# Fitting a minibinder to a TIGR03067 domain

The site on this bacterial TIGR03067 domain-containing protein posed a problem of mixed chemistry. Its strands presented aromatic and aliphatic side chains, while its loops carried glycines, prolines, amides and acids. A binder had to cover the oily surface without depriving nearby polar groups of their hydrogen bonds.

Target sequence: MMRGLIGGSLLPVLLAACSTTREVFPPLAGHWLPQSAVLGGQDFPVSNFDGAALNLTTESYEFAGDWGTYVLLDWDGSGGMDIHGVHGPNAGRTIPAIYELDWDQLVICYQLGAGDRPEGFESPAGSQVLLVRYSRGL

Starting minibinder, 72 residues: QQQQQSAIPEIGNAPVATLILFGPFREEFLEILSRFNRGEISEEEFQRQLQELAEKAQRSWREYLERRRRRQ

Predicted starting complex, target first:
């Protein structure tokens, strides 16, 4: 209905009236190459990812055939993140995570087990938390 | 050199790692890791069990690709 009905030109007005955040916005979207990983206090060799990138769009993720959506819980450049699998090994599951984005560096800490969302960017021994540090590829 | 560097060996490639970390082998993987972290199995046994799990995941991946190709 709204598409083209108003001439499709109201977007500039909406953007001008909407004082949403950041003018300079390094999007989370991109190709993210794993640089290091720790799982339950153990180094997880990133060679196991065989150079695969975490591919993010504005609302979707894809990694080695596992893909779905993600939602940011809106902390400017860091905060909560829910990863919802749609197709592939993670289909129908939601992984609670936290993330921190610093331009070309991204850290995601995933709760792979039944526990709560991670509270920090650590992977303690005995936990089922996966901490991955990425650099922006391309 | 770092004896503790990584008890987790190289266990495959990206599809296999995805099946193990995020897919149907995730719970089994996490259980093996938990037993190792509790000292219930040695590092040698941990690595052996992970390699066995990786082989299962690799077979599962090949079977999946074969089914997709054949259009069951």
């Amino acid at each position: 209905m709204m598409r083209g009905l108003i001439g499709g030109s109201l977007l500039p007005v909406l953007l001008a009236a909407c004082s949403t955040t950041r003018e300079v916005f390094p999007p989370l979207a991109g190709h993210w190459l794993p640089q290091s990983a720790v799982l339950g206090g153990q180094d997880f060799p990133v060679s196991n990812f065989d150079g695969a990138a975490l591919n993010l769009t504005t609302e979707s993720y894809e990694f080695a055939g596992d893909w779905g959506t993600y939602v940011l819980l809106d902390w400017d450049g860091s905060g909560g993140m829910d990863i919802h699998g749609v197709h592939g090994p993670n289909a129908g599951r939601t992984i609670p995570a936290i993330y921190e984005l610093d331009w070309d560096q991204l850290v995601i800490c995933y709760q792979l087990g039944a526990g709560d969302r991670p509270e920090g960017f650590e992977s303690p021994a005995g936990s089922q938390v996966l901490l991955v540090r990425y650099s922006r590829g391309l | 050199q770092q004896q503790q560097q990584s008890a987790i060996p190289e266990i495959g490639n990206a599809p296999v790692a995805t099946l193990i970390l995020f897919g149907p082998f995730r719970e089994e993987f996490l259980e093996i890791l938990s037993r190792f972290n509790r000292g219930e199995i040695s590092e040698e046994e941990f690595q052996r069990q992970l390699q066995e799990l990786a082989e299962k995941a690799q077979r599962s991946w090949r079977e999946y690709l074969e089914r997709r190709r054949r259009r069951q």

Nothing was measured; every structure and every effect on binding was a model's prediction. Each step made substitutions in the running best, initially the starting design, and was compared with it. Target residues are labelled as such, and all others belong to the binder.

## 1. Ile8 to Phe

The Ile8 to Phe variant behaved in the model as a greatly improved binder. In the loop before helix 1, isoleucine had rested against target Gln42, Phe44 and Pro45. The ring kept the first two and reached target Leu39, suggesting that a broad aromatic face covered this hydrophobic patch better. The substitution was carried forward.

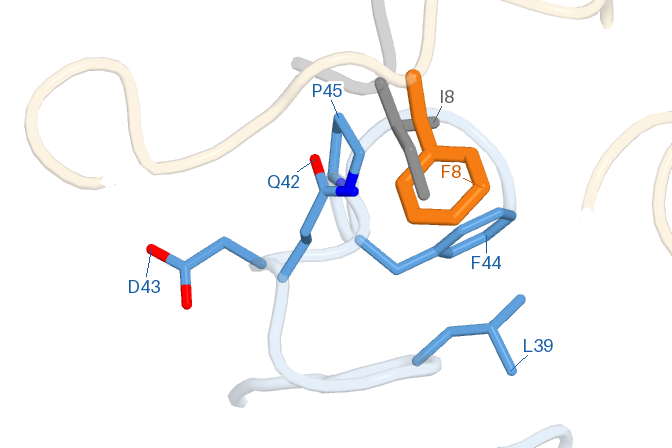
Ile8 to Phe, with the old side chain gray, the new one orange, and target Leu39, Gln42, Phe44 and Pro45 blue. Only one of the repeated predictions is pictured each time, with dashes for its possible hydrogen bonds; the text follows the consensus of the predictions, so the two can differ.

## 2. Ile11 to Val, Phe22 to Tyr

The predicted outcome of Ile11 to Val with Phe22 to Tyr was a large loss of target engagement. Val11 preserved the contacts with target Asn48. In helix 1, Tyr22 kept target Ile95, Leu112 and Leu130 but lost target Asn90 and Tyr110. Its hydroxyl may have suited that nonpolar cluster poorly, although neither substitution was tested alone.

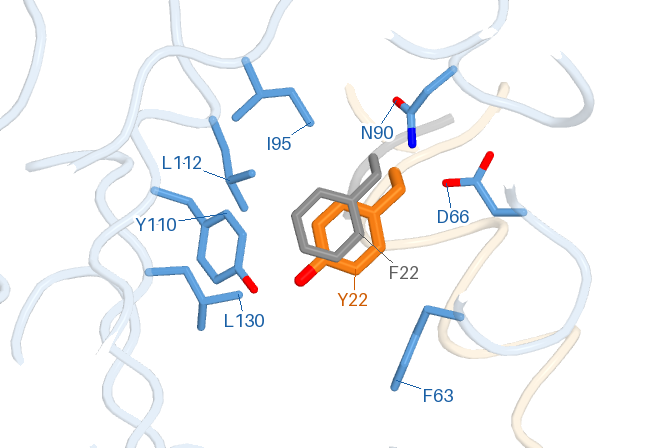
Phe22 to Tyr beside target Asn90, Ile95, Tyr110, Leu112 and Leu130.

## 3. Thr18 to Asn, Ser34 to Asp

Thr18 to Asn with Ser34 to Asp was likely an improvement, by prediction. Thr18 in helix 1 had simply leaned on target Asp66, whereas the new amide hydrogen-bonded to it and touched target Phe63. Asp34 in helix 2 found no steady partner, while Trp61 and Tyr64 in helix 3 gained contacts. The credit could not be divided, and both substitutions were kept.

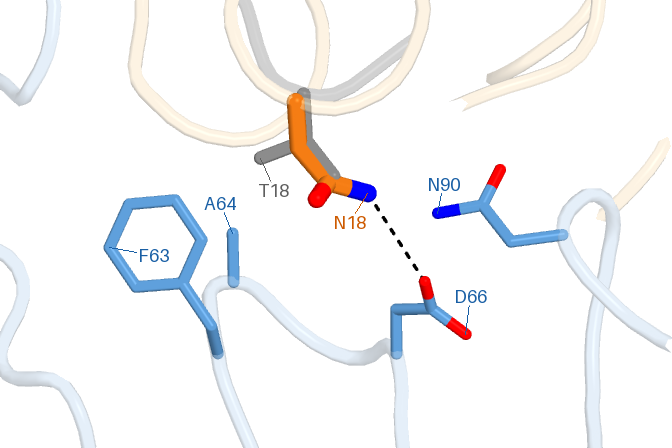
Thr18 to Asn beside target Phe63 and Asp66.

## 4. Ile11 to Thr, Glu27 to Ser, Leu30 to Gln

The variant combining Ile11 to Thr, Glu27 to Ser and Leu30 to Gln was modelled as a severely compromised binder, with no reliable placement. In helix 2, Glu27 had formed a salt bridge with target Arg93, and Leu30 had covered target Leu112 and Gln128. Removing charge and hydrophobic surface together was probably too costly.

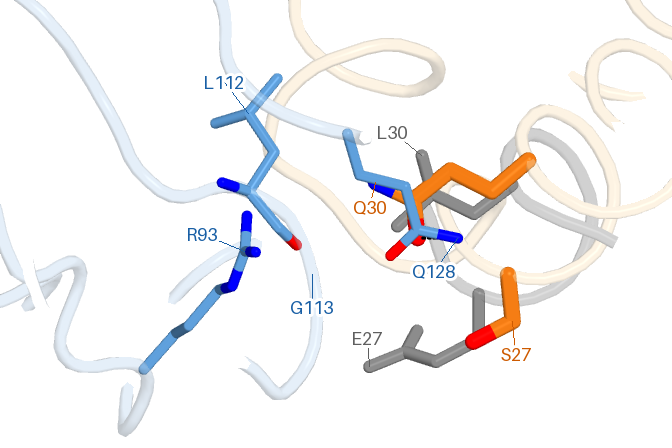
Leu30 to Gln and Glu27 to Ser near target Arg93, Leu112 and Gln128.

## 5. Ala14 to Leu

The computed outcome of Ala14 to Leu was a large loss. Alanine in helix 1 had sat against target Phe49, and leucine added target Ala52, Phe63 and Ala64. However, Pro15 and Trp61 lost contacts, suggesting that the extra bulk displaced other parts of the binder.

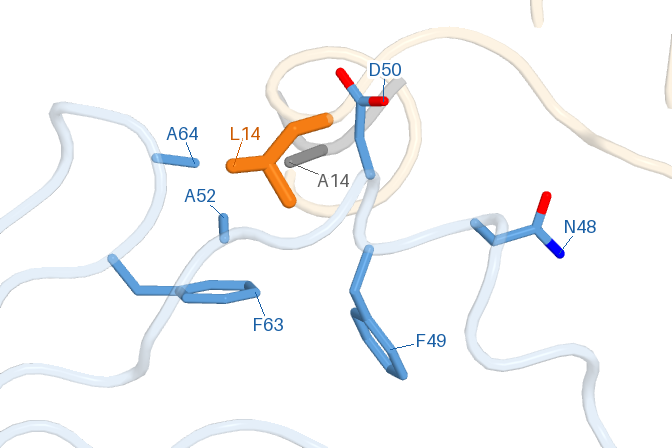
Ala14 to Leu among target Phe49, Ala52, Phe63 and Ala64.

## 6. Leu21 to Gln, Phe22 to Lys, Arg26 to Leu

Together, Leu21 to Gln, Phe22 to Lys and Arg26 to Leu were predicted to be a major setback, leaving the bound arrangement uncertain. Leu21 had lain against target Phe44 and Phe49, and Phe22 against its nonpolar cluster, so polar replacements plausibly resisted burial. Leucine also lacked the donor groups of Arg26, which had hydrogen-bonded to the backbone of target Leu112.

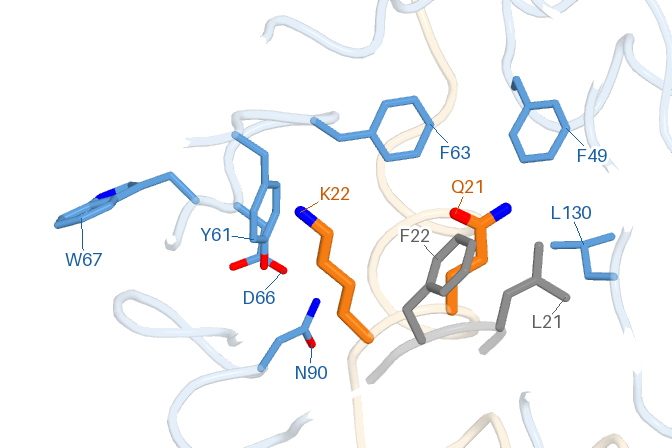
Phe22 to Lys and Leu21 to Gln, laid onto the earlier pose near target Phe49, Phe63 and Leu130.

## 7. Phe8 to Ile, Asn18 to Thr

The variant with Phe8 to Ile and Asn18 to Thr behaved as a much poorer binder in the model. These reversions gave up the contacts with target Leu39 and Phe63 and the hydrogen bond to target Asp66, consistent with steps 1 and 3. The Glu27 salt bridge also disappeared.

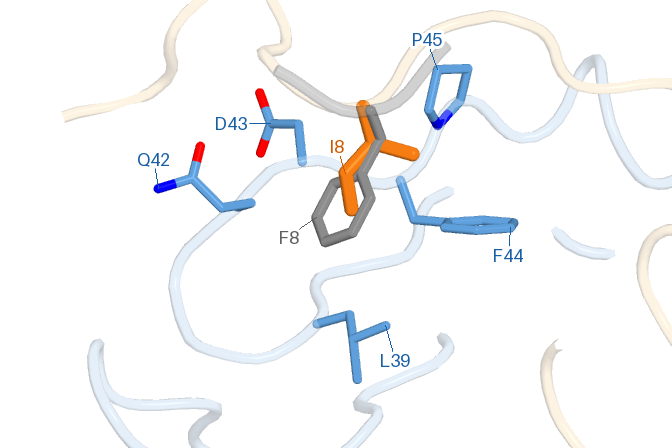
Phe8 to Ile beside target Leu39, Gln42 and Phe44.

## 8. Phe22 to Gln

The outcome of Phe22 to Gln for predicted engagement was a large loss. The ring had touched target Ile95, Tyr110, Leu112 and Leu130, but glutamine retained only the isoleucine. Made alone, this substitution pointed to Phe22 as a hydrophobic anchor that a flexible amide could not replace.

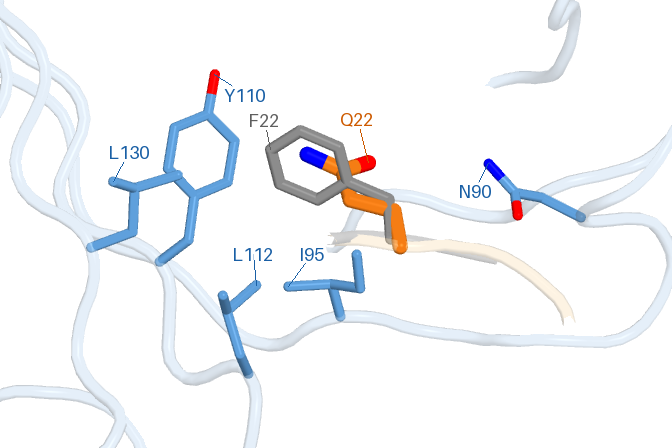
Phe22 to Gln among target Ile95, Tyr110, Leu112 and Leu130.

## 9. Phe8 to Leu, Ile11 to Gln, Glu27 to Trp

Phe8 to Leu, Ile11 to Gln and Glu27 to Trp were likely a severe setback, and the model could not settle on a complex. The variant removed the loop's aromatic ring, altered the side chain against target Asn48 and eliminated the acid facing target Arg93. Any of these could have contributed.

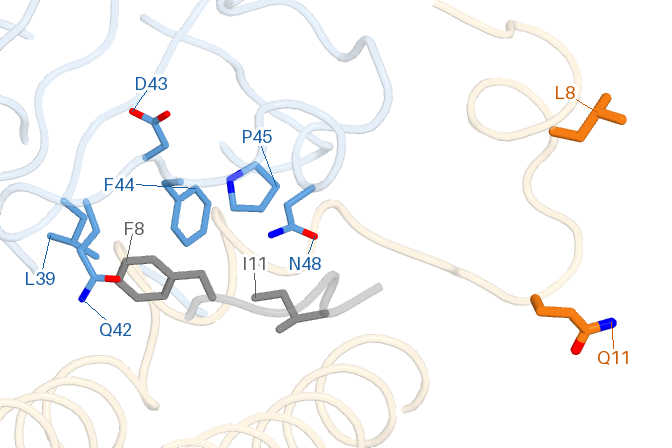
Phe8 to Leu and Ile11 to Gln, laid onto the earlier pose near target Leu39, Phe44 and Asn48.

## 10. Phe8 to Met, Leu21 to Phe, Glu27 to Leu

The variant carrying Phe8 to Met, Leu21 to Phe and Glu27 to Leu was computed to be a badly compromised binder of uncertain position. Phe8 and Leu21 had both touched target Phe44. Keeping them hydrophobic was not enough, perhaps because their shapes changed or because the salt bridge went too.

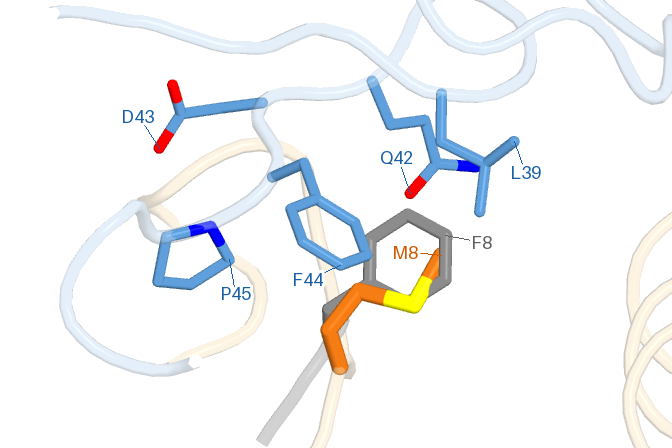
Phe8 to Met beside target Leu39, Gln42 and Phe44.

## 11. Ala14 to Leu, Arg26 to Lys, Glu27 to Met

The predicted result of Ala14 to Leu, Arg26 to Lys and Glu27 to Met was a heavy loss, without a trustworthy structure. Leu14 had already been damaging alone, so little could be learned about the accompanying changes near target Arg93 and Leu112.

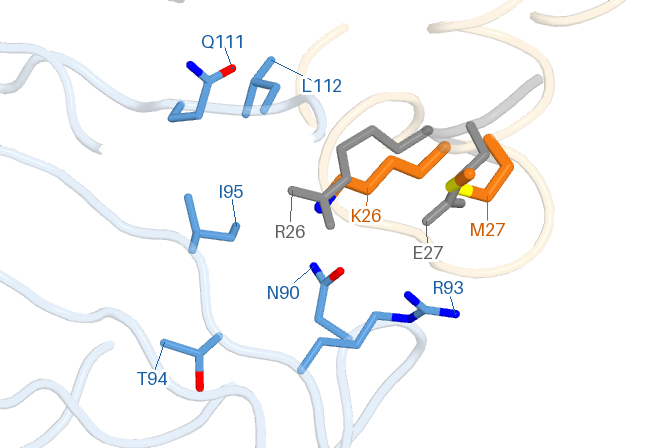
Arg26 to Lys and Glu27 to Met near target Arg93, Ile95 and Leu112.

## 12. Pro9 to Ala, Leu21 to Val, Tyr64 to Gln

Pro9 to Ala, Leu21 to Val and Tyr64 to Gln were a predicted setback. Position 9 lost its backbone hydrogen bond to target Asn48, and the shorter Val21 no longer reached target Phe49. Tyr64 had covered target Gly88 and Pro89, whereas glutamine only grazed the proline. The cost may have been shared among these sites.

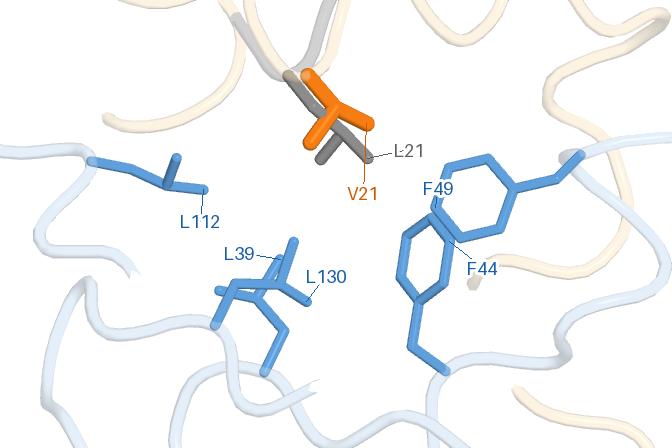
Leu21 to Val beside target Phe44 and Phe49.

## 13. Leu21 to Phe

The Leu21 to Phe variant behaved as a compromised binder in the model. The ring kept target Phe44 but exchanged target Phe49 for the adjacent Asn48, and Phe8, Ala14 and Pro15 lost contacts. Leucine apparently fitted against both target rings in a way that neither valine nor phenylalanine could.

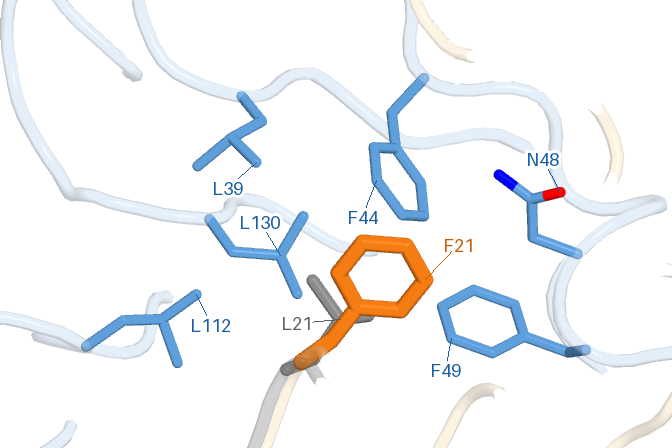
Leu21 to Phe beside target Phe44, Asn48 and Phe49.

## 14. Ala14 to Val, Phe22 to Glu, Phe29 to Gln

The computed outcome of Ala14 to Val, Phe22 to Glu and Phe29 to Gln was a large loss, and no dependable complex emerged. Burying a carboxylate in place of Phe22 would be expensive. Added bulk against target Phe49, or losing the helix 2 ring that touched target Leu39, could also have mattered.

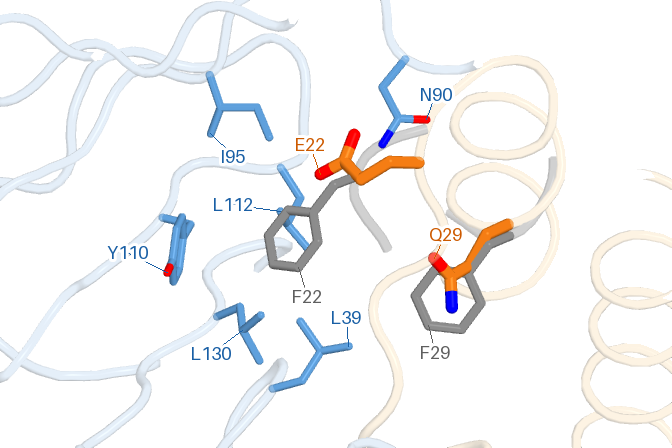
Phe22 to Glu and Phe29 to Gln, laid onto the earlier pose near target Leu39, Ile95 and Leu112.

## 15. Glu10 to Asp

Glu10 to Asp was likely a wash for predicted binding. Both acids hydrogen-bonded to target Ser47, so this loop position seemed to tolerate a shorter reach. The running best kept Glu10.

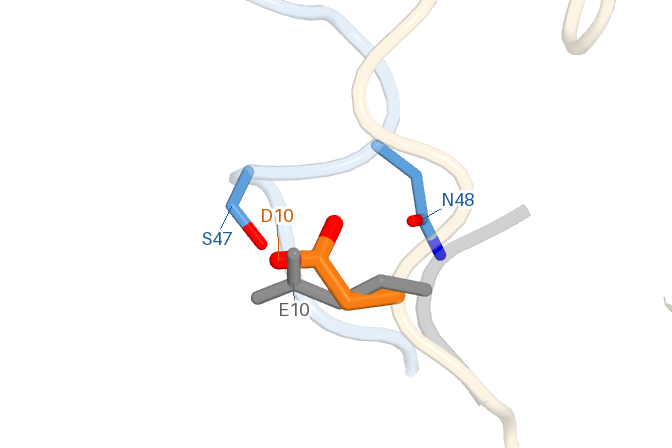
Glu10 to Asp beside target Ser47 and Asn48.

## 16. Ala7 to Pro, Ile11 to Leu, Asn37 to Met

The variant with Ala7 to Pro, Ile11 to Leu and Asn37 to Met was modelled as an improved binder. Pro7 traded a backbone hydrogen bond to target Gln42 for packing against it, possibly stiffening the loop. Leu11 maintained the contacts with target Asn48. In helix 2, where asparagine had only brushed the surface, Met37 settled on target Gly40 and Gly126, whose exposed backbone could suit a flexible nonpolar chain. None was isolated, and all three were carried forward.

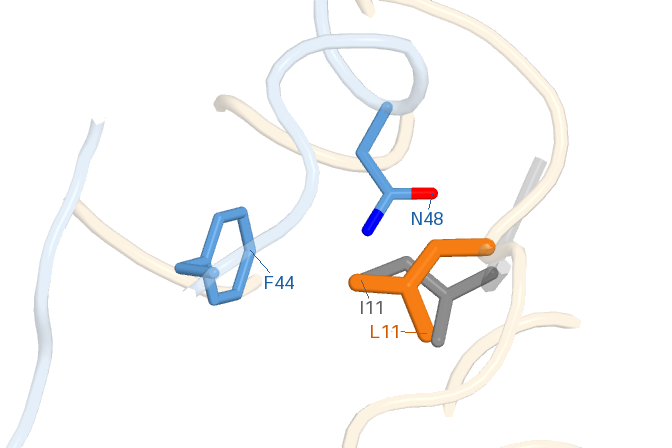
Ile11 to Leu beside target Phe44 and Asn48.

## 17. Leu30 to Phe

The outcome of Leu30 to Phe for modelled engagement was a loss. The ring kept target Leu112 and Gln128 and added target Leu39. Yet Arg26 and Met37 lost some packing, and Asp34 lost a hydrogen bond it had acquired to target Gln128, suggesting that the larger residue unsettled helix 2.

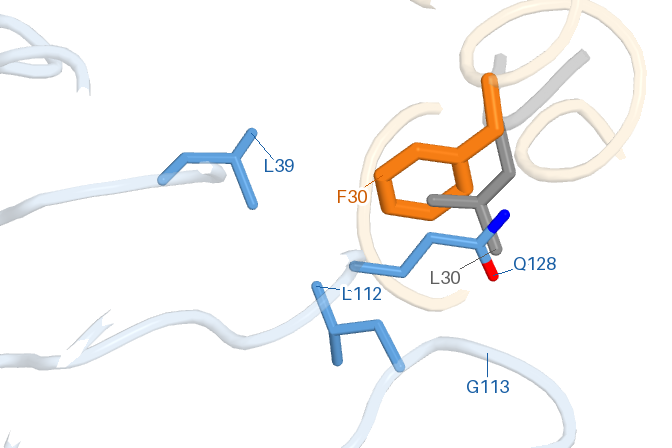
Leu30 to Phe beside target Leu39, Leu112 and Gln128.

## 18. Glu66 to Arg

Glu66 to Arg was predicted to be a wash. Neither side chain at this helix 3 position steadily touched the target, which probably explained the indifference to charge reversal. Glu66 stayed.

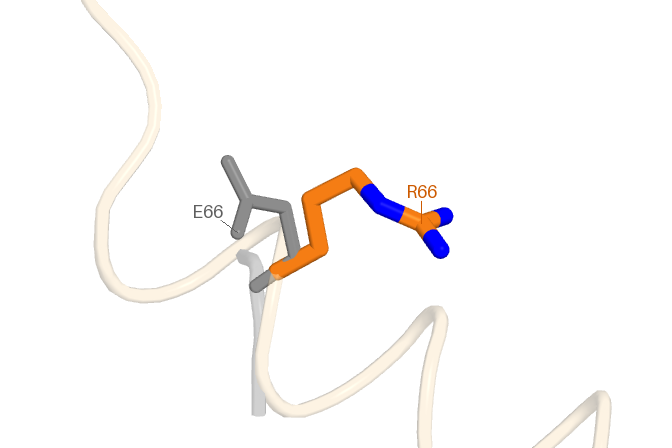
Glu66 to Arg, with no target residue close enough to draw.

## 19. Leu21 to Phe

Made on the updated running best, the Leu21 to Phe variant behaved as a severely compromised binder in the model. Positions 21 and 14 again lost target Phe49, and Ala17 lost target Asn48. Seeing this in both backgrounds strengthened the inference that the ring was the wrong shape here.

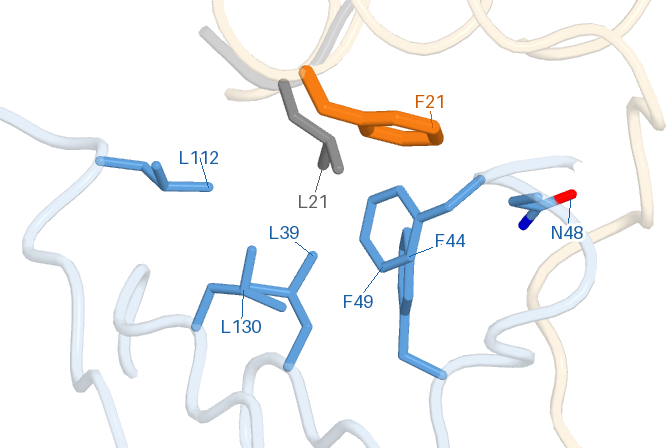
Leu21 to Phe near target Phe44, Asn48 and Phe49.

## What the predictions favor at this site

The overall best design came from step 16 and was predicted to be far better than the start. It carried Ala7 to Pro, Ile8 to Phe, Ile11 to Leu, Thr18 to Asn, Ser34 to Asp and Asn37 to Met.

Final sequence: QQQQQSPFPELGNAPVANLILFGPFREEFLEILDRFMRGEISEEEFQRQLQELAEKAQRSWREYLERRRRRQ

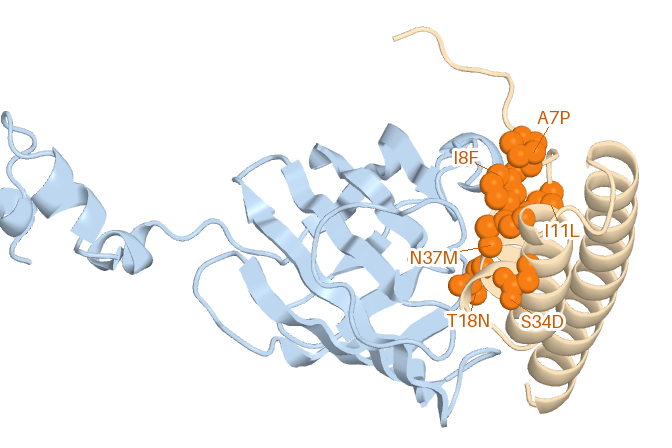
The final complex, with the target pale blue, the binder pale orange and side chains that differ from the start as orange spheres.

The predictions favored hydrophobic residues matched in size to each patch. The clearest cases were Phe8 against target Leu39 and Phe44, Leu21 across target Phe44 and Phe49, and Phe22 in the cluster of target Ile95, Tyr110, Leu112 and Leu130. A small Ala14 and an aliphatic Leu30 fared better than larger replacements.

Around these, the best model placed polar partners: loop backbone for target Asn48, either acid at position 10 for target Ser47, Arg26 for the backbone of target Leu112, and Glu27 for target Arg93. Asn18 with Asp34, and Pro7 with Leu11 and Met37, were favored only as groups, and the hydrogen bond from Asn18 did not persist in the final model.

The predictions argued against polar or charged replacements for Phe22 and against extra bulk at positions 14, 21 and 30, where larger side chains could find new contacts while other binder residues lost theirs.